The target is a bacterial ABC transporter-like protein, and the sequence used here may represent a single domain of it. The site is formed mainly by helices and loops, and mixes exposed hydrophobic side chains with polar and charged ones. The binder is a nanobody, which meets this surface with its complementarity-determining regions (CDRs) and part of its framework. All structures and binding effects described here are inferred by computation, not observed in experiments.

Target sequence: MMLLRGEELSKSYVIGDQRIHAVHTVSVDIVPGEFVAVIGHSGSGKSTLLSMLGGLTRPTSGTVYFENESLWGQRDSRRSLMRNERIGFVFQFSSLIPTLTALDNVVLPRMFGRERVSADVYSQAEALLDTVGLTEKIHCYPSELSGGQQRRVAIARSLINRPKLLFADEPTGDLDEQTEAEVMDLLLQTLNQDGTALLMVTHNNALAERADRVLKMKDGRLL

Starting nanobody: QVQLVESGGGMVQPGGSLRLSCAASGFAVGDNEMSWVRRAPGKGPEWVSTIYWDEGSTSYAESVEGRFTISRDNAKNTLYLQMNSLKPEDTALYYCAKLIEPTEDGLEDYWGQGTQVTVSS

Co-folded model of the target and the binder:
């Protein structure tokens, strides 16, 4: 009953004439609705691991299954479609497009690939923005929003395709403590309502303690 | 630092052609999935085209298929969009994008500031 399974994932890069080993034979399983936190310092490999699991970075070796379908055994266009339809992402530095309104930013993922766009996509985006408490801000541009409000738009954007799994990389790392708590409470409540699984990479132990499981990563390895 | 700078927009008559460029720095365009997105006046954003890692692998929105060609020059680290048989409906601000790049400190999206294409008689 696994939603996602990473099997013996390794990733190395060649930079100049040196080989850098970012991830060393890591296996990770996620069940539906589960909140998993991966903790570690900068450079521990957690973002590289997340990107391989999410279908963004090809592993040097190993494989990823999503709902028993090989993610990296697909052509790039098929994998991009699977990723767009079934997986959401929220990042610390994932900025909104400044020339698009909050509403337009939320709609954007529905447009990628060859998926048909329903006539009520904007109604769905409005409902998501209402869920994250931004009903009166849907036509605002990012410059008219606080950092916490921008983060709520990014959360709504990540959910427009109703993903089964959300990847979050330091989702509140640039927010003050009170705003961080509010955004995290909102994120977890929203995911719980839909039964959406969460993999969160963070260096924040207090946030990690809220997870169903905590995985520790150092020097490219799970401890 | 990752930067994307679009250029090549302008005013053109219906039936004309333009080539948009997106100069990239801080990463290699040939190792990445890259996209063009546009936003027409009074409308929401619309995906235009994507080029993938493998040689010759591309995809296009139905509205532009057969008229637009995405390509890249890895030696110049530049992404292109060749737009032929332009229609007034192609009038938009065009962005190049690199979505979700793993960095030493996390994952990031990168977008350019856009280049304007106006198709009118």
């Amino acid at each position: 009953m696994m939603l996602l399974r990473g099997e013996e994932l390794s990733k190395s890069y060649v930079i100049g004439d040196q080989r850098i080993h970012a991830v060393h034979t890591v296996s990770v399983d996620i069940v539906p609705g589960e909140f998993v936190a991966v903790i570690g310092h900068s450079g521990s490999g957690k973002s590289t691991l997340l990107s391989m699991l999410g279908g963004l970075t090809r592993p040097t070796s190993g494989t990823v299954y999503f709902e028993n379908e090989s993610l990296w055994g697909q052509r790039d266009s098929r994998r991009s479609l699977m990723r767009n339809e079934r997986i959401g992402f929220v990042f610390q530095f994932s900025s909104l497009i400044p020339t698009l309104t909050a509403l337009d930013n939320v709609v954007l993922p529905r447009m990628f690939g060859r998926e048909r766009v329903s006539a009520d996509v904007y109604s769905q985006a409005e409902a998501l923005l209402d869920t994250v408490g931004l009903t009166e801000k849907i036509h605002c541009y990012p410059s008219e929003l606080s950092g916490g409000q921008q983060r709520r738009v990014a959360i709504a954007r990540s959910l427009i395709n109703r993903p089964k799994l959300l990847f979050a990389d330091e989702p509140t790392g640039d927010l003050d403590e009170q705003t961080e708590a509010e955004v995290m409470d909102l994120l977890l409540q929203t995911l719980n309502q839909d039964g959406t699984a969460l993999l969160m990479v963070t260096h924040n132990n207090a946030l990690a303690e809220r997870a169903d499981r905590v995985l520790k990563m150092k020097d490219g390895r799970l401890l | 630092q990752v930067q994307l700078v679009e250029s090549g927009g302008g005013m053109v008559q219906p039936g004309g052609s333009l080539r948009l460029s997106c100069a990239a720095s801080g990463f290699a365009v040939g190792d990445n999935e890259m996209s063009w997105v546009r936003r027409a006046p009074g409308k929401g954003p619309e995906w235009v085209s994507t080029i993938y890692w493998d040689e010759g692998s591309t995809s296009y929105a139905e509205s532009v298929e057969g008229r637009f060609t995405i390509s890249r020059d890895n030696a110049k680290n530049t992404l292109y969009l060749q737009m032929n048989s332009l229609k007034p409906e192609d009038t938009a601000l065009y962005y190049c994008a690199k979505l979700i790049e793993p960095t030493e400190d996390g994952l990031e999206d990168y977008w350019g500031q856009g280049t304007q294409v106006t198709v009118s008689s």

Residues are numbered sequentially along each chain, not by an antibody scheme. Each round modifies the current lead, initially the starting nanobody, and is compared with it.

## Round 1: P102L and E108Q

With P102L and E108Q in CDR3, the nanobody is predicted to bind better and becomes the current lead. Pro102 only grazes target Ser51 and Thr57, whereas Leu102 rests against target Ser47. Gln108 keeps the glutamate's contact with target Phe93, while binder Asp109 loses a hydrogen bond to target Ser94. Leucine's reach or the removal of a charge beside an aromatic ring could explain the gain.

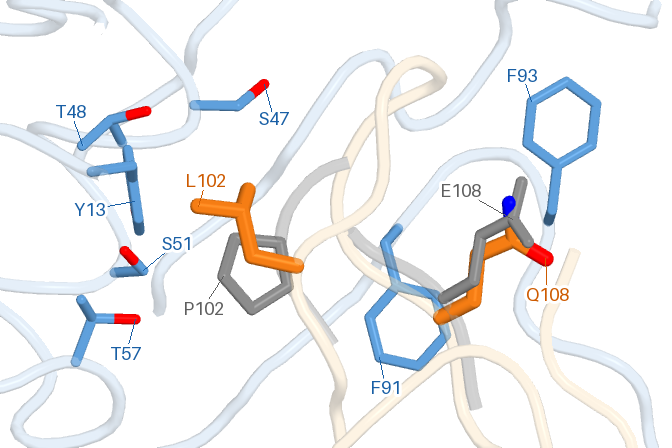
P102L and E108Q near target Ser47, Ser51, Thr57 and Phe93, with old side chains gray, new ones orange and target residues blue. The close-ups each come from a single predicted structure, whose polar contacts are dashed; the description keeps to bonds found in a majority of the models.

## Round 2: E33A and Y52D

Pairing E33A in CDR1 with Y52D in CDR2 scores far below the current lead. Glu33 forms a hydrogen bond to target Ser80 and a salt bridge to Arg83, and Tyr52 lies against target Asp76 and Ser77. The variant cannot be placed reliably. Losing the salt bridge and adding an acid near Asp76 may both contribute.

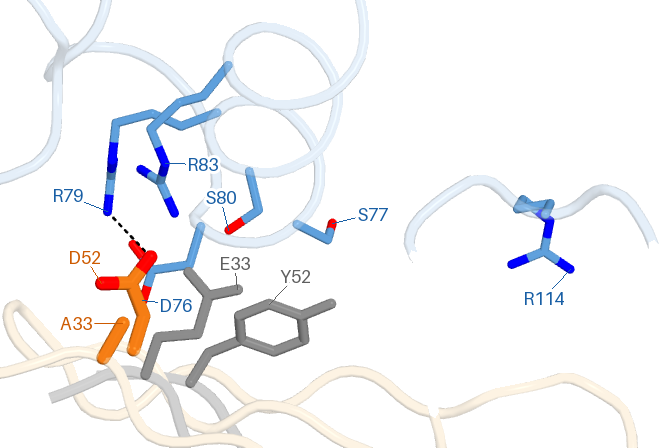
E33A and Y52D beside target Asp76, Ser77, Ser80 and Arg83.

## Round 3: D54N

D54N in CDR2 leaves predicted binding about the same and is not kept. Asp54 makes a backbone hydrogen bond to target Asp76 despite their like charges. Asparagine removes the repulsion but only brushes target Arg58 and Asp76, so the effects may cancel.

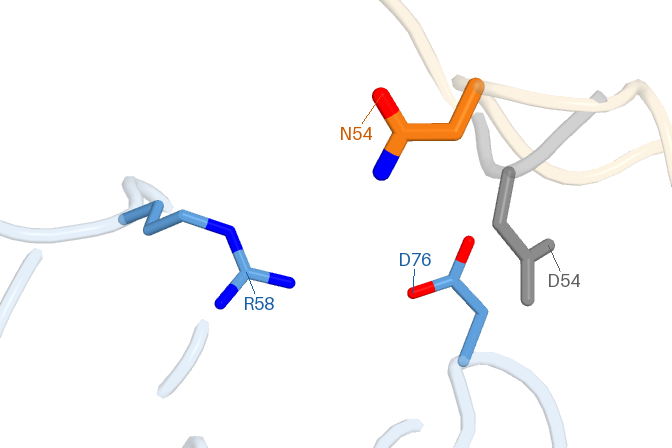
D54N near target Arg58 and Asp76, with the old binder laid onto the new pose.

## Round 4: D105E

The CDR3 change D105E scores about level with the current lead, which stays. Either acid contacts target Phe93, suggesting that extra length offers little. Elsewhere, binder Tyr52 gains contact with target Ser80, and binder Leu107 loses target Leu50.

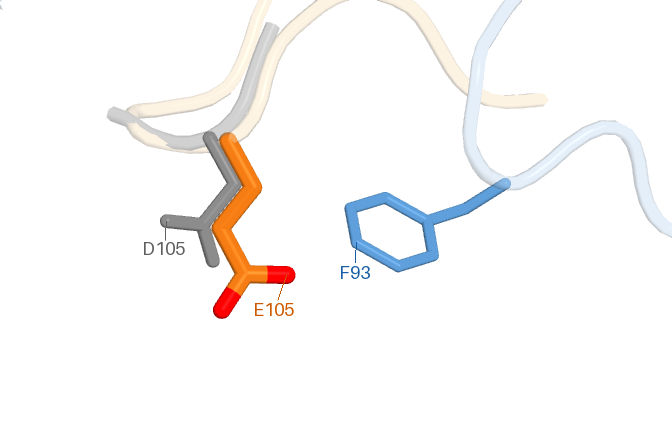
D105E beside target Phe93.

## Round 5: Y52S and L107G

Together, Y52S and L107G give a design predicted to bind worse. Leu107, in CDR3, sits among target Leu50, Leu56 and Phe91, with a backbone hydrogen bond to Asp169. The variant's placement is uncertain, but stripping away both this leucine and the Tyr52 ring probably sacrifices useful packing.

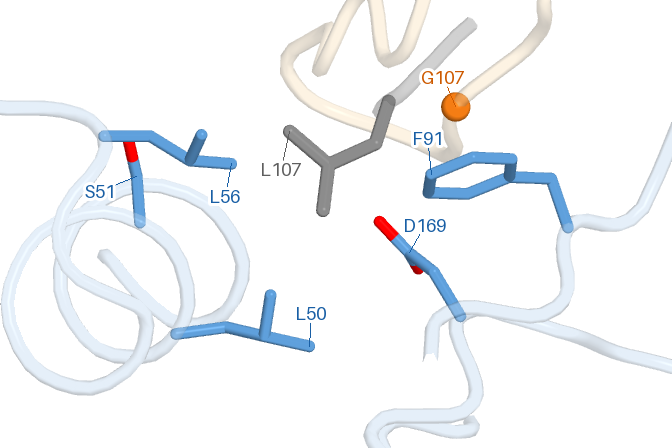
L107G among target Leu50, Leu56, Phe91 and Asp169.

## Round 6: E33W

E33W alone scores far below the current lead, and no dependable complex emerges. Tryptophan cannot reproduce the glutamate's salt bridge to target Arg83, and its bulk may fit poorly beside target Ser80.

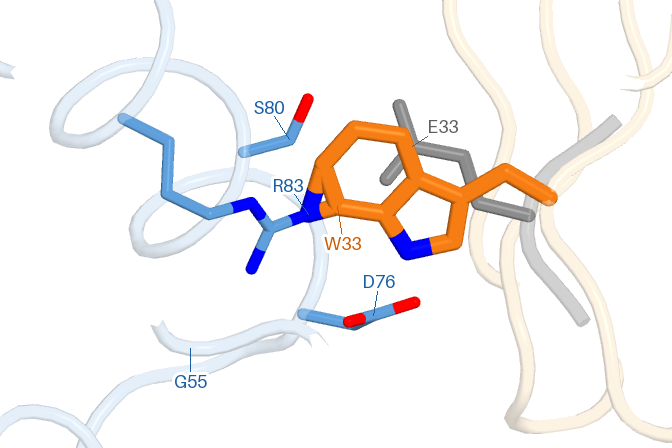
E33W near target Ser80 and Arg83.

## Round 7: I100G

With I100G in CDR3, the design is predicted to bind far better and becomes the current lead. Ile100 presses on target Leu56, Phe89 and Phe91, whereas glycine scarcely reaches this patch. Other contacts shift: binder Val37, Tyr52 and Leu107 gain target Leu108, Ser80 and Ser51, respectively, while some contacts with target Met111 and Phe93 lapse. Glycine may relieve crowding or allow a more favorable loop shape.

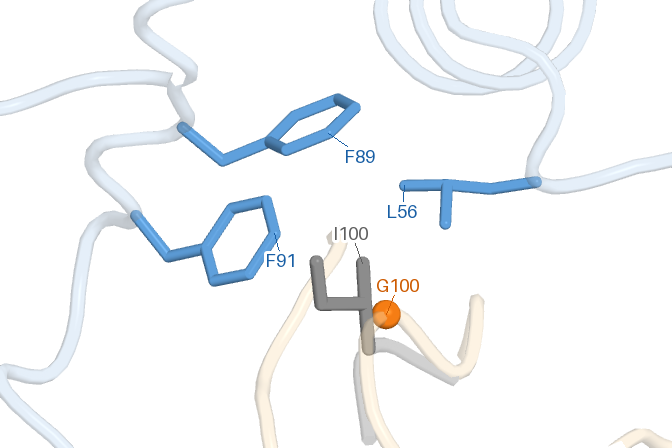
I100G facing target Leu56, Phe89 and Phe91.

## Round 8: Y52S, L99Y and L102F

The combination of Y52S, L99Y and L102F scores far below the current lead. In the lead, Tyr52 covers target Asp76, Ser77 and Ser80, Leu99 meets target Phe112, and Leu102 meets target Ser47 and Thr48. One ring is lost and two bulky ones are added, but without a trustworthy model of the complex the cause remains open.

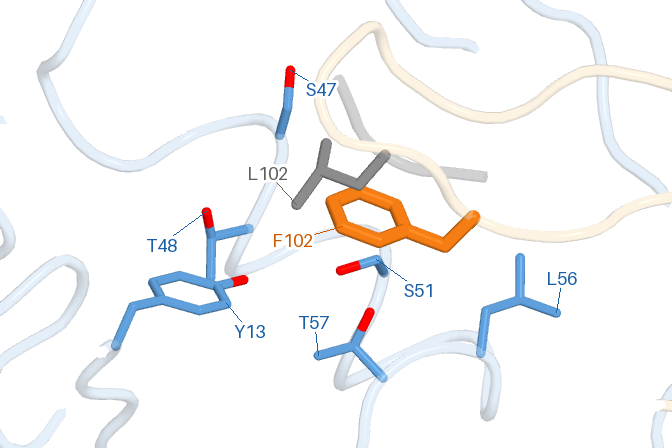
L102F near target Ser47, Thr48 and Ser51.

## Round 9: D109I

The CDR3 variant D109I is predicted to bind far worse. Isoleucine retains contact with target Phe91, but the backbone hydrogen bond to target Ser95 disappears, as do framework contacts from Val37, Trp47 and Tyr95. A branched side chain may distort the loop and shift the nanobody's seating.

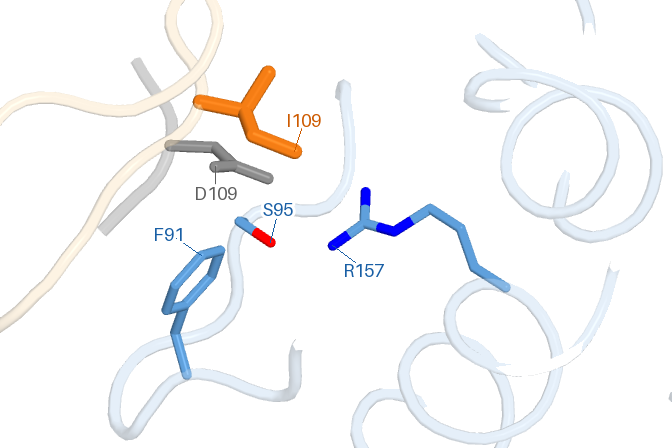
D109I with target Phe91, Ser95 and Arg157.

## Round 10: D105N

D105N scores below the current lead. Both residues merely skim target Gln92 and Phe93, so contacts do not explain the loss. Since glutamate is tolerated in round 4, negative charge may matter here.

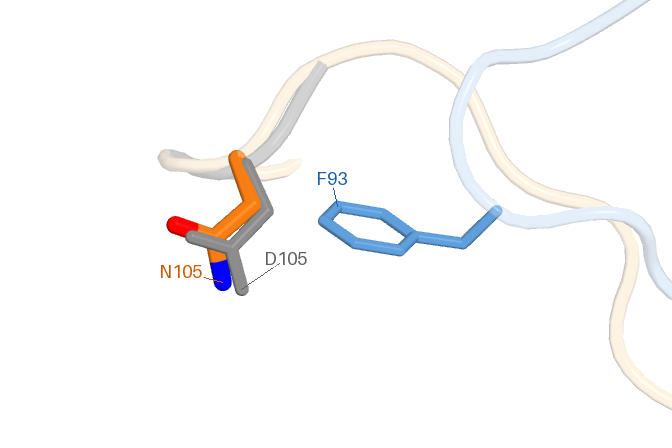
D105N beside target Phe93.

## Round 11: L107I

The L107I design is predicted to bind better and takes over as the current lead. Isoleucine keeps the contacts with target Leu50, Ser51 and Phe91 and the backbone hydrogen bond to Asp169, while exchanging Leu56 for Ser47. Branching closer to the backbone may suit this partly hydrophobic surface.

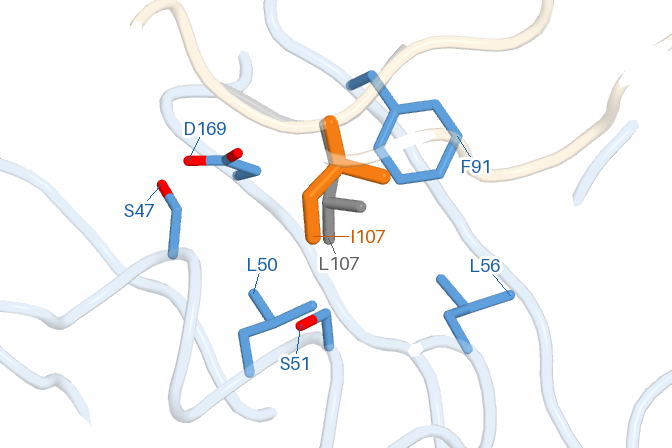
L107I among target Ser47, Leu50, Ser51, Leu56, Phe91 and Asp169.

## Round 12: D54S

D54S makes no appreciable difference to predicted binding, and the current lead stands. Like asparagine, serine removes the charge beside target Asp76 but gives up the backbone hydrogen bond and close packing, plausibly an even trade.

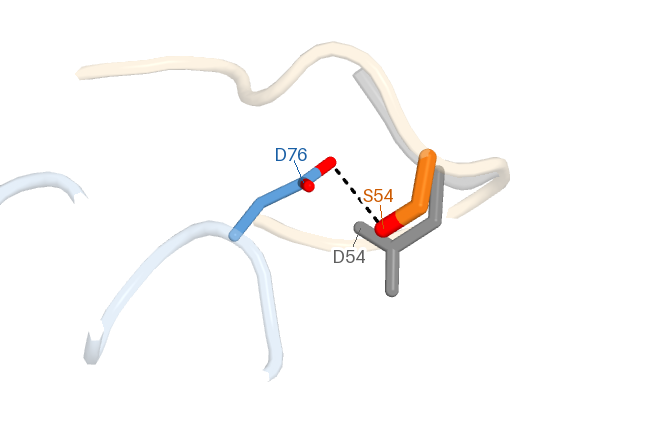
D54S beside target Asp76.

## Round 13: G30S, D54S and E101L

Combining G30S, D54S and E101L scores above the current lead, and all three are carried forward. This time Ser54 keeps the backbone hydrogen bond to target Asp76 without the repulsion, and binder Gln108 gains a hydrogen bond to target Ser95. Positions 30 in CDR1 and 101 in CDR3 have no consistent target contact before or after. Because D54S alone is neutral, one or both probably contribute indirectly, perhaps through loop shape or charge.

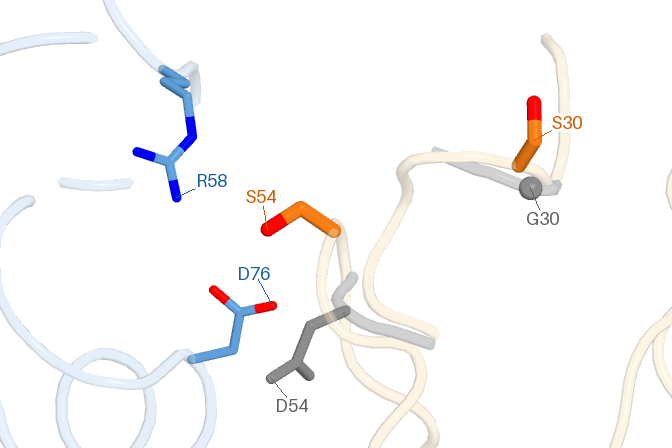
D54S and G30S, with target Arg58 and Asp76.

## Round 14: Y52R

With Y52R, the nanobody is predicted to bind worse. Arginine still lies against target Asp76 and Ser77 and forms a hydrogen bond to Ser80, yet makes no salt bridge to Asp76. The rigid tyrosine ring may cover this helix better than a flexible charged chain.

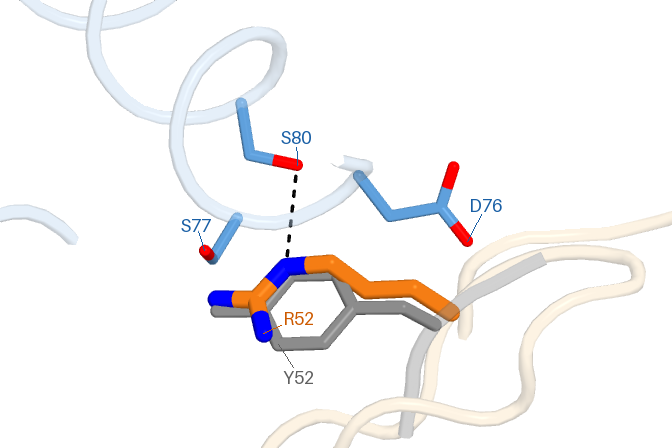
Y52R against target Asp76, Ser77 and Ser80.

## Round 15: S35E and Y52N

S35E in CDR1, together with Y52N, scores below the current lead. Glu35 touches target Phe112 as serine does, but brings a charge to a hydrophobic ring. The smaller Asn52 reaches only target Asp76, and binder Gln108 loses its hydrogen bond to target Ser95. Either change could be responsible.

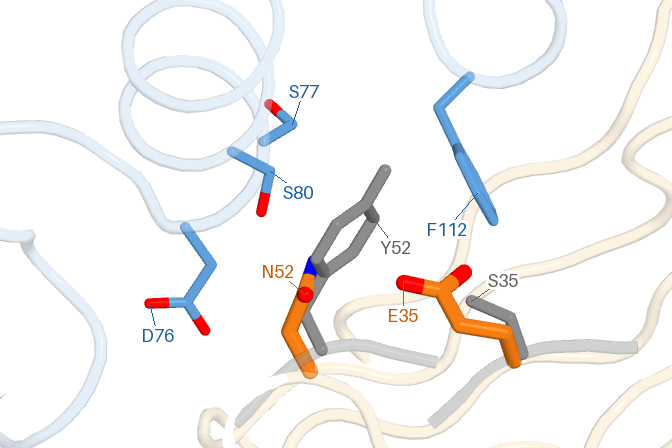
Y52N and S35E with target Asp76, Ser77, Ser80 and Phe112.

## Round 16: S54T, G100L and L102T

A design carrying S54T, G100L and L102T is predicted to bind far worse. Thr54 loses the backbone hydrogen bond to target Asp76, and Thr102 trades packing on target Ser47 and Thr48 for a hydrogen bond to Thr57. Leu100 restores contacts with target Leu56, Phe89 and Phe91. Bulk there may be costly, as round 7 suggests, though its share cannot be isolated.

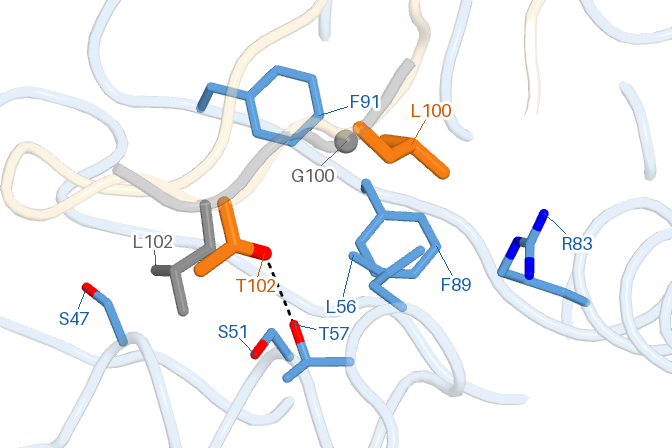
L102T and G100L near target Ser47, Leu56, Thr57, Phe89 and Phe91.

## Round 17: E55D

E55D in CDR2 scores about the same as the current lead and is not adopted. Glu55 has no stable target contact, whereas Asp55 settles against target Asp76 with a backbone hydrogen bond. Repulsion between the two acids may offset that gain.

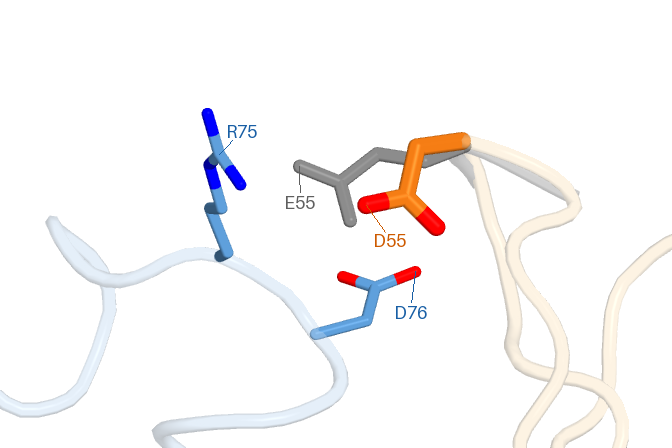
E55D near target Arg75 and Asp76.

## What the predictions favor

The best design comes from round 13 and is predicted to bind far better than the start, with a confidently modelled interface. It carries G30S, D54S, I100G, E101L, P102L, L107I and E108Q.

Final nanobody: QVQLVESGGGMVQPGGSLRLSCAASGFAVSDNEMSWVRRAPGKGPEWVSTIYWSEGSTSYAESVEGRFTISRDNAKNTLYLQMNSLKPEDTALYYCAKLGLLTEDGIQDYWGQGTQVTVSS

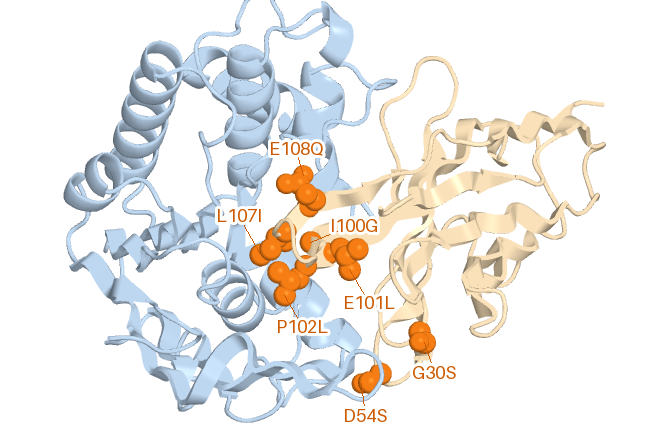
The final complex, with the target pale blue, the binder pale orange and side chains that differ from the start as orange spheres.

Along the target helix bearing Asp76, Ser80 and Arg83, the predictions favor glutamate at binder position 33 for the salt bridge and tyrosine at 52 for broad packing. Position 54 tolerates small polar residues, although removing its charge is not enough alone.

In CDR3, they favor glycine at 100, isoleucine at 107, an acid at 105 and aspartate at 109, whose backbone hydrogen bond reaches target Ser95. Binder Leu102 and Gln108 are supported as a pair, and Ser30, Ser54 and Leu101 as a group. Framework Val37, Pro45, Trp47 and Trp111 supply hydrophobic cover for the target patch around Leu108, Met111 and Phe112, though no round varies them.

The predictions argue against bulk at 100, replacing Glu33 or Tyr52, and isoleucine at 109. Added contact is not in itself an improvement: the one large predicted gain comes from removing a side chain that appears well packed.